# Fitting a nanobody to nodulation protein S

The starting design was a 115-residue nanobody (VHH) that lay across a helix, a neighbouring stretch of sheet and a loop of archaeal nodulation protein S (NodS). All structures and outcomes described here were computed, and none was confirmed by experiment.

Target sequence: MTTRDPTDIFSEWALRNRDEGMENGHANSVDEMLNIVLPMLSTPFSAIDVGCGNGWVCRKLQSYDNCSKVVGIDGSIEMIVKAKDKGRGEFHLAKLPGWAPSQKFDLIHSMEFLYYLTNPLEMLQEFFNEWLNNKGILIAGVDHYLENTASHDWPESLNVNMTMLSEEQWKKGMIDAGFTDVETQRVGVRPGFVGTLAIFGRKP

Starting nanobody: QVQLQESGGGLVQAGGSLRLSCAVSGIIYEKLLIYWYRQAPGKQRELVAIIDVEGQSAYADSAKGRFTISRDNTKNTVYLQMDNLKPEDTAVYYCNADRRLTTYWGQGTQVTVSS

Co-folded model of the target and the binder:
């Protein structure tokens, strides 16, 4: 059985207007993630949202007075069209791995993206080395991880490859990439949901 | 260096058709994402269509069903076929290329649709 490219799935979801449900379902987790990292950031700071979907997190980041620039990237062509149509923001079609920005950022934010990569830990190394300014912050949120057993059947249900890592594997990957002050935290916890695994650290 | 040159604009009656061309010069044409944008007087520039390096395309709602973006890699050219044109399609049309957050813009071509 041939697995599907995740970007085709997200493009179908964009055409069916499922992006607002995804936004609503992730809002609490993203709010908590941003509350963690905003006090740590320089003023002003630049940001990139990796796997930005319809651009809703980019628009939220733009609302902060100390955010000087936000870029959203997504591999789904239909999500990028939708993000640009919803207004305010700089959005670019980019498929990872194999793409990199020509500039660096103070914040890398990603939600519900990294586990679609075959080697997400290599992506953490690339973020550290090539995408972040010194003293920059990476924060990523994933709902698909070993300790969230409800997520274990998602690759089969969606017919897509996912890389499932444990909380400790994510933390070790951040440390091995060179990040300091590495923490993991459960965010967006509610009845029936063990939480988004938030993973964050600083480039010294 | 990448350079973009639009052509094919002009005056057309409502219901008519035009084909815009974006000729791309430079050593990385086949690695470029190409967008068509338009800007009507007094309005913000808006996306019309996008075509990726593999030839997959997507359209803004205003263009769906009427406009077709395509690329001819033998001519290093991206086209925007515009059918069933309406007066609200009147705008300057720009092609735009993107690589690694570096963007390149053409000079634009005027499309005017009379009622």
């Amino acid at each position: 059985m041939t697995t599907r490219d995740p970007t085709d799935i997200f493009s179908e979801w964009a055409l069916r207007n499922r992006d607002e449900g995804m936004e609503n379902g992730h809002a609490n987790s993203v709010d908590e993630m941003l509350n963690i990292v905003l006090p740590m950031l320089s003023t002003p700071f630049s940001a990139i949202d990796v796997g930005c979907g319809n651009g809703w997190v980019c628009r939220k980041l733009q609302s902060y007075d100390n955010c000087s620039k936000v870029v959203g990237i997504d591999g789904s062509i239909e999500m990028i069209v939708k993000a640009k149509d919803k207004g305010r923001g700089e959005f670019h079609l980019a498929k990872l791995p194999g793409w990199a920005p020509s500039q660096k950022f103070d914040l890398i934010h990603s939600m519900e993206f990294l586990y679609y990569l075959t080697n997400p830990l290599e992506m953490l190394q690339e973020f550290f080395n090539e995408w972040l300014n010194n003293k920059g912050i990476l924060i990523a949120g994933v709902d698909h991880y070993l300790e969230n057993t409800a997520s274990h059947d998602w690759p089969e249900s969606l017919n897509v490859n996912m890389t499932m890592l444990s909380e400790e594997q994510w933390k070790k990957g951040m440390i091995d990439a060179g990040f300091t002050d590495v923490e993991t935290q459960r965010v967006g916890v509610r009845p029936g949901f063990v939480g988004t695994l938030a993973i964050f650290g600083r480039k010294p | 260096q990448v350079q973009l040159q639009e052509s094919g604009g002009g005056l057309v009656q409502a219901g008519g058709s035009l084909r815009l061309s974006c000729a791309v010069s430079g050593i990385i044409y086949e690695k470029l994402l190409i967008y068509w944008y338009r800007q009507a007087p007094g309005k913000q520039r808006e996306l019309v269509a996008i075509i990726d390096v593999e030839g997959q395309s997507a359209y803004a709602d205003s263009a769906k069903g009427r406009f077709t973006i395509s690329r001819d890699n033998t001519k290093n050219t991206v086209y925007l076929q515009m059918d069933n044109l309406k007066p609200e399609d009147t705008a300057v049309y720009y092609c735009n290329a993107d690589r690694r957050l570096t963007t390149y813009w053409g000079q634009g071509t005027q499309v005017t649709v009379s009622s």

Numbering runs sequentially along each chain and follows no antibody scheme.

On the helix, binder I50, Q56 and A58 of CDR2 gathered around target I77, while binder Y35, Y37 and L47 met target K84. Binder L33 rested on target L93, and binder E54 formed a salt bridge with target K95. In CDR3, D98 hydrogen-bonded to target H92, while R100 and T102 held the target loop at A100 to S102. Between them, binder L101 sat in a largely hydrophobic pocket formed by target V71, H92, W99, P101 and F105.

## 1. Y59T and L101T

With Y59T and L101T, affinity was predicted to fall far below that of the starting design. Threonine at binder position 101 no longer reached target V71 or F105 and instead hydrogen-bonded to target S102, while binder R100 lost its backbone bonds to that serine. Binder position 59 only grazed target V81 before and after, so the underfilled pocket and altered loop contacts seemed the likelier causes.

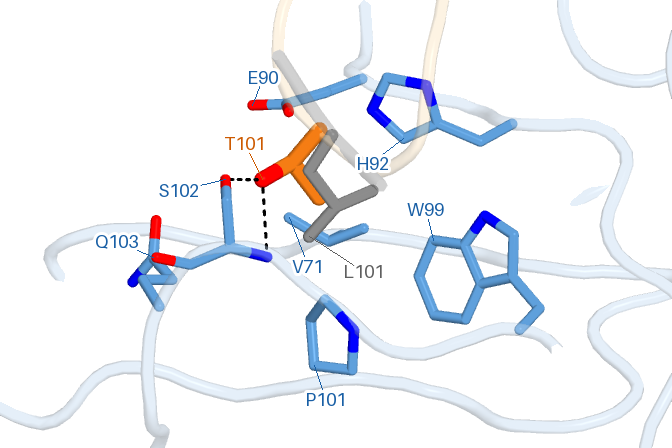
Binder L101T, with the old side chain in gray and the new in orange, among target residues in blue, including V71, H92, W99 and S102. The close-ups each come from a single predicted structure, whose polar contacts are dashed; the description keeps to bonds found in a majority of the models.

## 2. Q56M and L101I

When Q56M and L101I were introduced, modelled binding weakened. Binder M56 drew back from target I77, against which the glutamine had rested. Binder I101 kept target V71, H92 and W99 and added Q103, but gave up P101 and F105. Either loss of packing could have contributed.

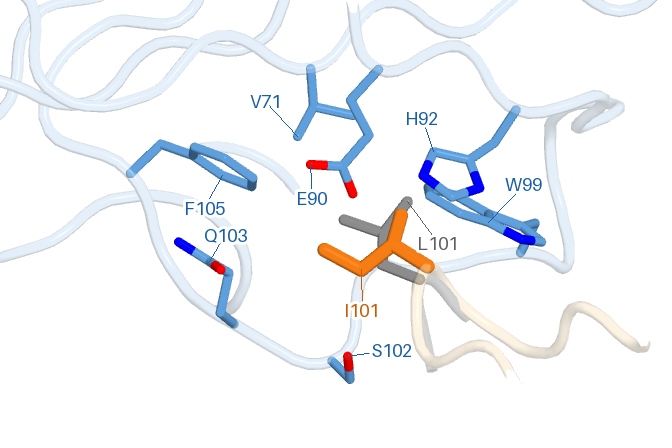
Binder L101I beside target V71, H92, W99, Q103 and F105.

## 3. D98T and L101W

Predicted affinity after D98T and L101W was greatly reduced. The nanobody could not be placed reliably, so its new contacts were unknown. The mutations removed the aspartate that had bonded to target H92 and put a bulky indole where leucine had fitted. A lost bond and a crowded pocket were both plausible explanations.

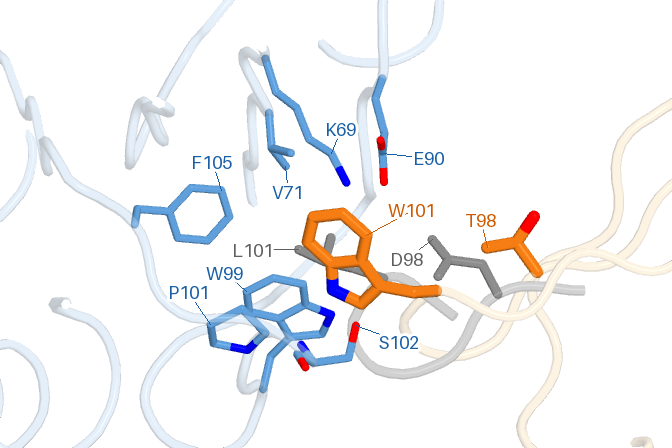
Binder L101W and D98T, with target V71, W99, P101 and F105.

## 4. L33V and L101I

L33V with L101I amounted to a predicted improvement, and this became the working design. The smaller binder V33 still rested on target L93. Binder I101 now touched all five of the leucine's partners as well as target Q103. Elsewhere, binder I50 gained contact with target I80, and binder R100 with target S102.

Closer packing across the site may have accounted for the gain. L101I had also appeared in the weaker design 2, however, so it could not be credited alone.

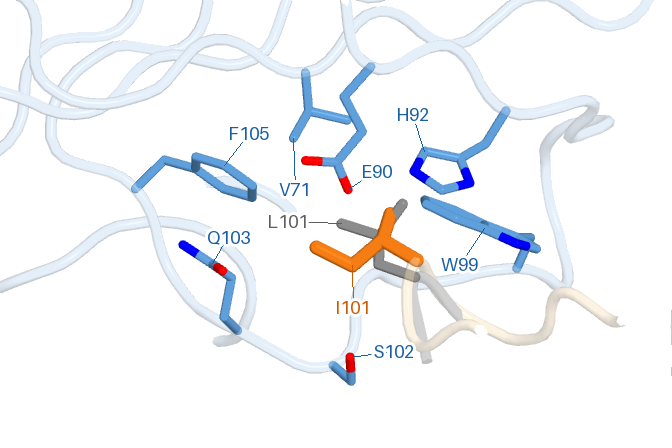
Binder L101I among target V71, H92, W99, Q103 and F105.

## 5. R100S and T102S

The binder with R100S and T102S was a weaker predicted hit than the working design. Arginine had hydrogen-bonded to the backbone of target A100 and P101, whereas serine merely brushed that loop. Binder position 102 lost its bond to target S102, and binder I101 slipped from target V71 and P101. This suggested that the flanking residues helped to seat the isoleucine.

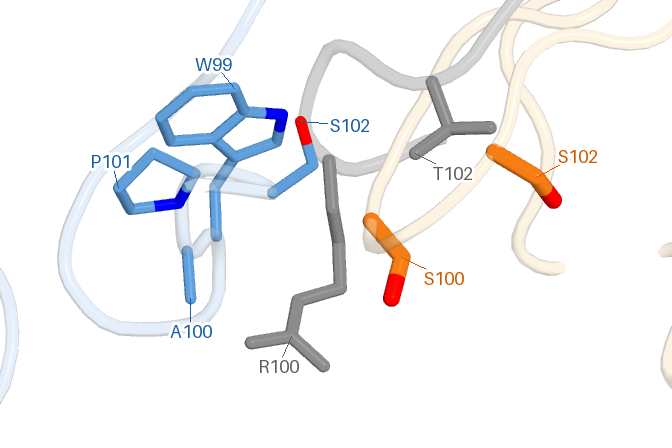
Binder R100S and T102S along target W99, A100, P101 and S102.

## 6. I50L and Q56E

With I50L and Q56E, affinity was expected to drop steeply, and no dependable model of the complex emerged. Binder I50 had covered target I77, I80 and V81, with binder Q56 also against I77. Leucine branches farther from the backbone than isoleucine and may have fitted the helix poorly, but its effect could not be separated from that of the added charge.

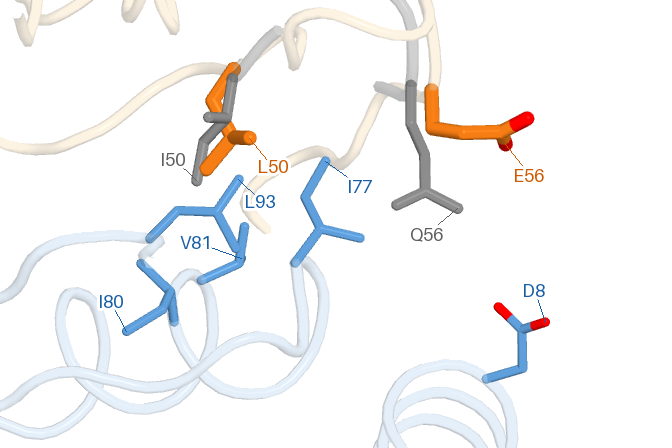
Binder I50L and Q56E, with target D8, I77, I80 and V81.

## 7. A58S and I101Q

When A58S and I101Q were introduced, predicted binding stayed about the same, and the working design was retained. Binder Q101 exchanged contacts with target V71, W99 and F105 for hydrogen bonds to target E90, S102 and Q103. Binder S58 stayed on target I77 and added a bond to E78, while binder I50 traded target I80 and V81 for L93. The new polar contacts apparently made up for the lost hydrophobic ones.

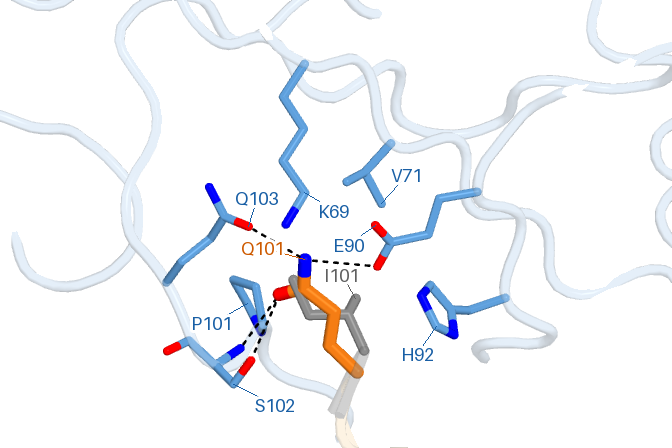
Binder I101Q near target E90, H92, S102 and Q103.

## 8. Q56E and T102D

Computed affinity after Q56E and T102D was much lower. The binding arrangement was too uncertain for contacts to explain why. Two neutral residues, one against target I77 and one bonded to target S102, had become acidic. Carboxylates are costly to withdraw from water without a suitable partner, which might have mattered at either site.

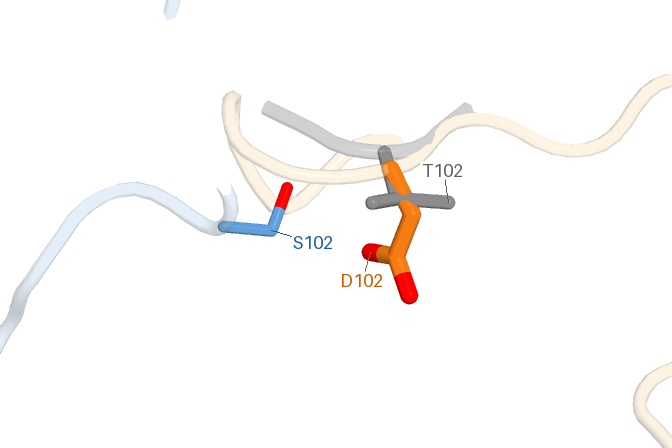
Binder T102D beside target S102, with the variant laid onto the earlier design's pose.

## 9. I50R and R100E

I50R with R100E was a large predicted setback and left no trustworthy placement of the nanobody. The first mutation put a long, charged side chain where isoleucine had covered the nonpolar target I77, I80 and V81. The second replaced a hydrogen-bond donor to the target loop's backbone with an acceptor. Either mismatch might have been enough.

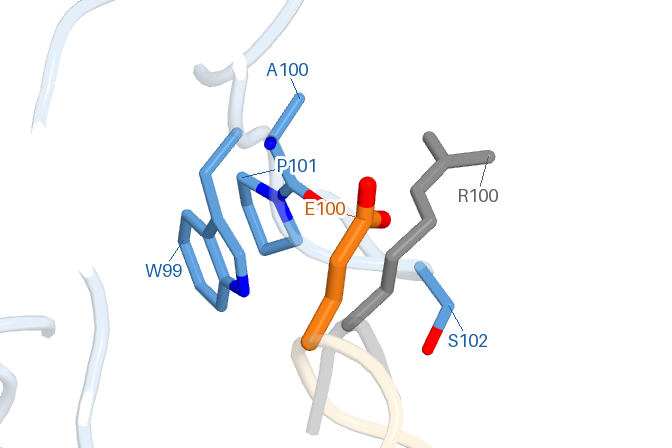
Binder R100E by target W99 to S102, superimposed on the earlier design's pose.

## 10. I101V and T102L

The binder with I101V and T102L was modelled as a far weaker hit than the working design. Binder V101 left the pocket and met only target A100, through packing and a backbone bond. Binder L102, lacking a hydroxyl, found no lasting partner, and binder R100 lost its backbone bonds to target S102. CDR3 appeared to have shifted along the target loop, and new hydrogen bonds elsewhere did not compensate.

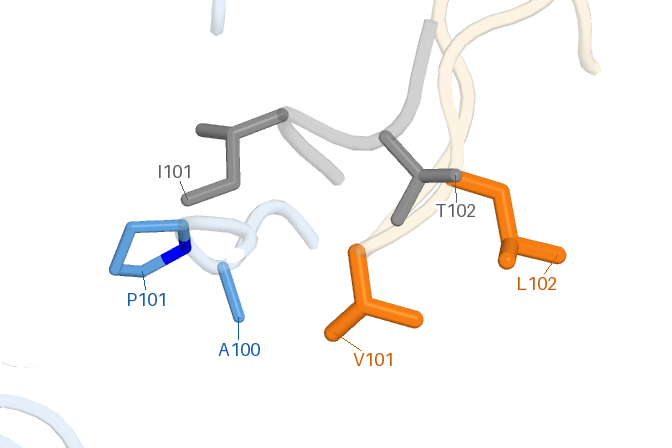
Binder I101V and T102L near target A100 and P101, with the old binder laid onto the new pose.

## 11. S57I and A58E

With S57I and A58E, affinity was predicted to decrease sharply, and the geometry of the complex was unresolved. Binder S57 had only skimmed target I77, while the small A58 had sat directly against it. A glutamate there may have crowded the helix or been repelled by the adjacent target E78, although the added bulk at position 57 could also have played a part.

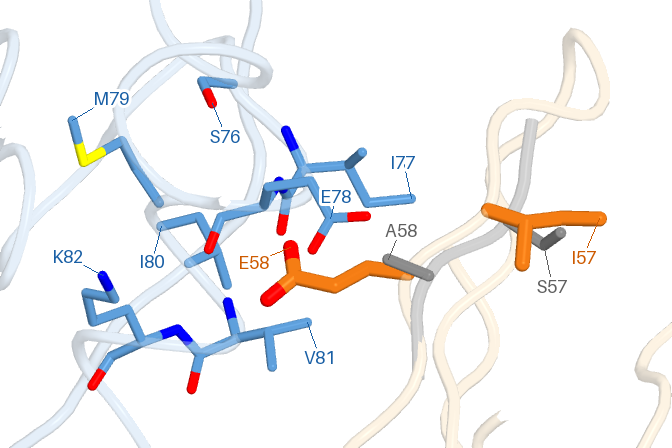
Binder A58E and S57I by target I77, E78 and V81, overlaid on the earlier design's pose.

## 12. D52K and T103I

When D52K and T103I were introduced, modelled binding weakened greatly. Yet both positions went from marginal contact to packing, binder K52 against target I77 and L93, and binder I103 against target H92. The contacts did not explain the result. One possibility was that the lysine's charge was poorly tolerated on a nonpolar surface.

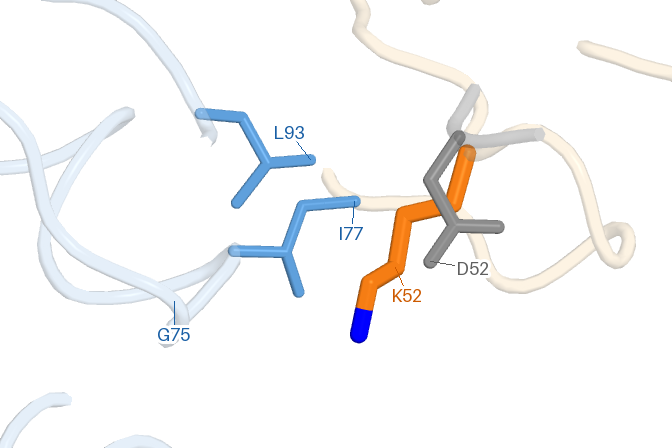
Binder D52K beside target G75, I77 and L93.

## 13. I50L and T102D

Expected affinity after I50L and T102D was severely reduced, with no reliable structure to inspect. The mutations altered the side chain covering the target helix and the one bonded to target S102. Each had already fared badly alongside Q56E. Their poor showing without it cast more suspicion on both, though neither had been tested singly.

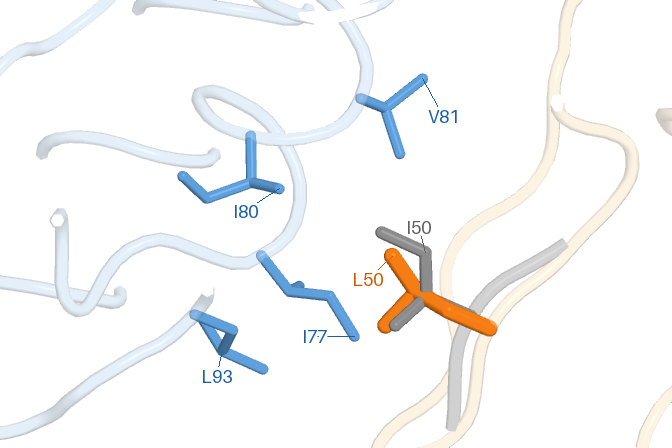
Binder I50L by target I77, I80, V81 and L93, placed on the earlier design's pose.

## 14. S57D and I101V

S57D with I101V was a predicted setback. Binder V101, only one carbon smaller than isoleucine, lost its pocket contacts and just grazed target P101 and S102. Binder R100 again lost its backbone bonds to target S102. Binder D57 remained peripheral, near target I77 and the like-charged E78. The resemblance to designs 1 and 10 suggested that a short side chain at position 101 anchored CDR3 less well.

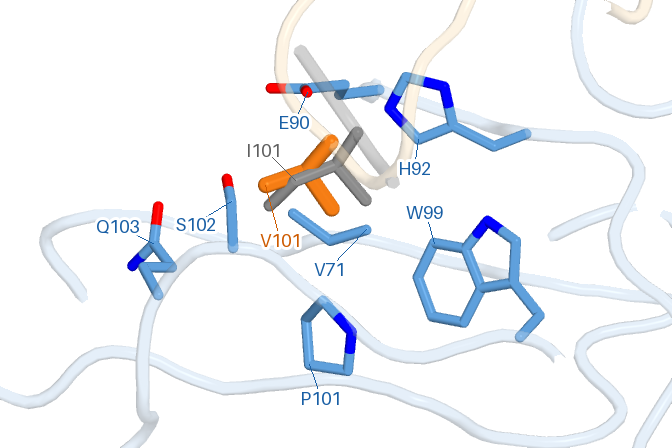
Binder I101V, with target V71, H92, W99, P101 and S102.

## 15. V33H and T102I

The binder with V33H and T102I was predicted to be a weaker hit than the working design. Binder H33 stayed against target L93, and both it and binder Y35 gained hydrogen bonds to that residue's backbone. Binder I102 touched target S102 but could not bond to it as threonine had. The missing hydroxyl, or the cost of accommodating histidine, may have outweighed the gains.

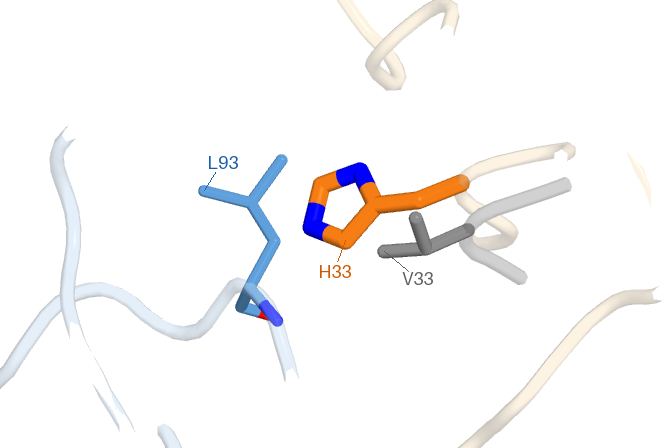
Binder V33H beside target L93.

## 16. D52S and Q56E

With D52S and Q56E, affinity was predicted to increase, and both mutations joined the working design. Binder E56 kept the contact with target I77 and added a salt bridge to target K95, despite lying near the like-charged target D8. Binder S52, like the aspartate before it, only skirted target I77 and L93.

Q56E had been part of the much weaker designs 6 and 8, so its companions mattered. Removing the acid at binder position 52 may have made a new one nearby easier to accept, and this design also left binder I50 and T102 intact.

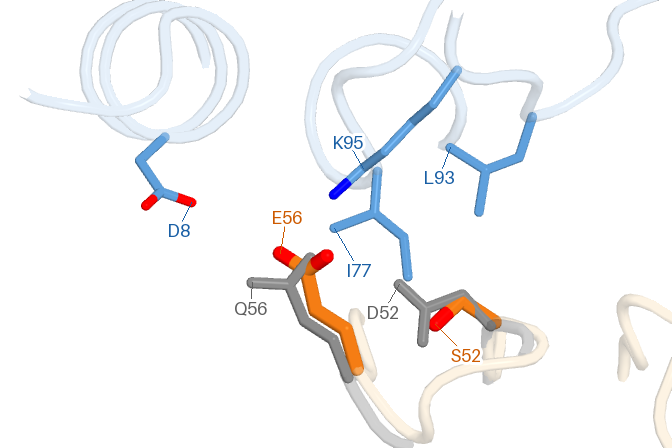
Binder Q56E and D52S among target D8, I77, L93 and K95.

## 17. R100D and I101V

Predicted affinity after R100D and I101V was reduced relative to the new working design. Binder D100 lay against target P101 and S102 but made none of the arginine's hydrogen bonds. Binder V101 stayed in the pocket this time, though without reaching target H92 or F105. The salt bridge from binder E56 to target K95 also disappeared, so several losses probably shared the blame.

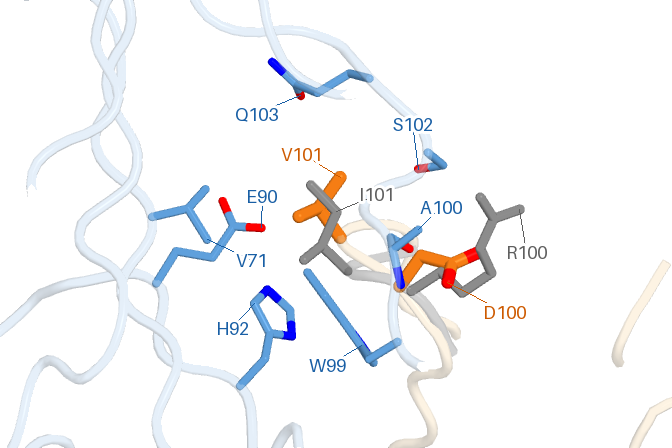
Binder I101V and R100D near target V71, H92, W99, A100 and S102.

## 18. R100Y and T102Q

R100Y with T102Q was a setback in predicted binding. Binder Y100 leaned on target W99 and gave up the arginine's hydrogen bonds, while binder Q102 made no persistent contact. Binder I101 lost target V71 and F105, and binder E56 lost its bridge to target K95. As in design 5, replacing both neighbours seemed to loosen the isoleucine between them.

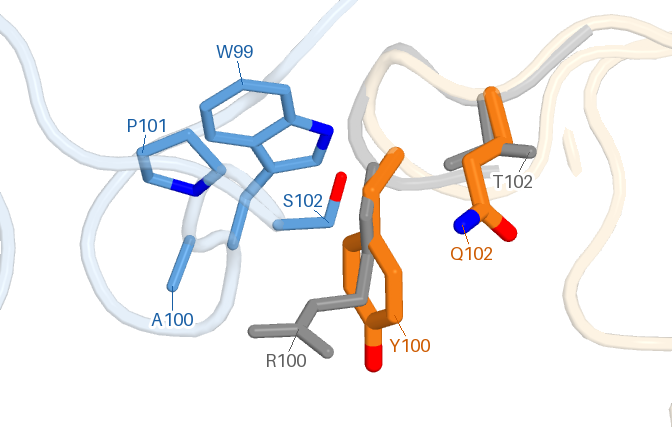
Binder R100Y and T102Q along target W99, A100, P101 and S102.

## What the predictions favored

The best design overall was design 16, which carried L33V, D52S, Q56E and L101I. It was predicted to bind better than the starting nanobody, and its interface was modelled with confidence.

Final nanobody: QVQLQESGGGLVQAGGSLRLSCAVSGIIYEKLVIYWYRQAPGKQRELVAIISVEGESAYADSAKGRFTISRDNTKNTVYLQMDNLKPEDTAVYYCNADRRITTYWGQGTQVTVSS

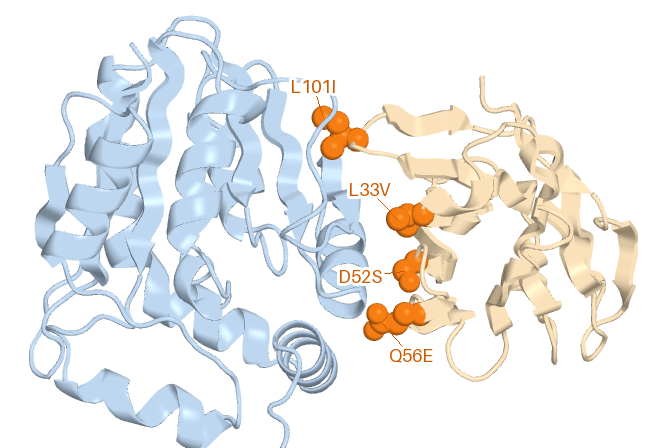
The final complex, with the target in pale blue, the binder in pale orange and the side chains that differ from the start as orange spheres.

Because mutations came in pairs, preferences at single positions remained inferences. In CDR3, the predictions favored isoleucine or leucine at binder position 101, large enough to span the pocket lined by target V71, H92, W99 and F105. Glutamine, paired with A58S, was a comparable polar alternative. On either side, they favored binder R100 and T102 for their hydrogen bonds to the target loop, with binder D98 retained against target H92.

Across the rest of the site, they favored binder I50 on the nonpolar face of the helix, a small residue at position 58, and a compact aliphatic residue at position 33 over target L93. Binder Y35, Y37 and L47 held target K84 and were never varied. An acid at binder position 56, reaching target K95, was favored when accompanied by serine at 52.

The changes to avoid, on these predictions, were valine, threonine or tryptophan at binder position 101, replacement of I50, R100 or T102, lysine at 52 and glutamate at 58. Added contacts elsewhere seldom made up for disturbing the helix patch, the pocket or the hydrogen bonds along the loop.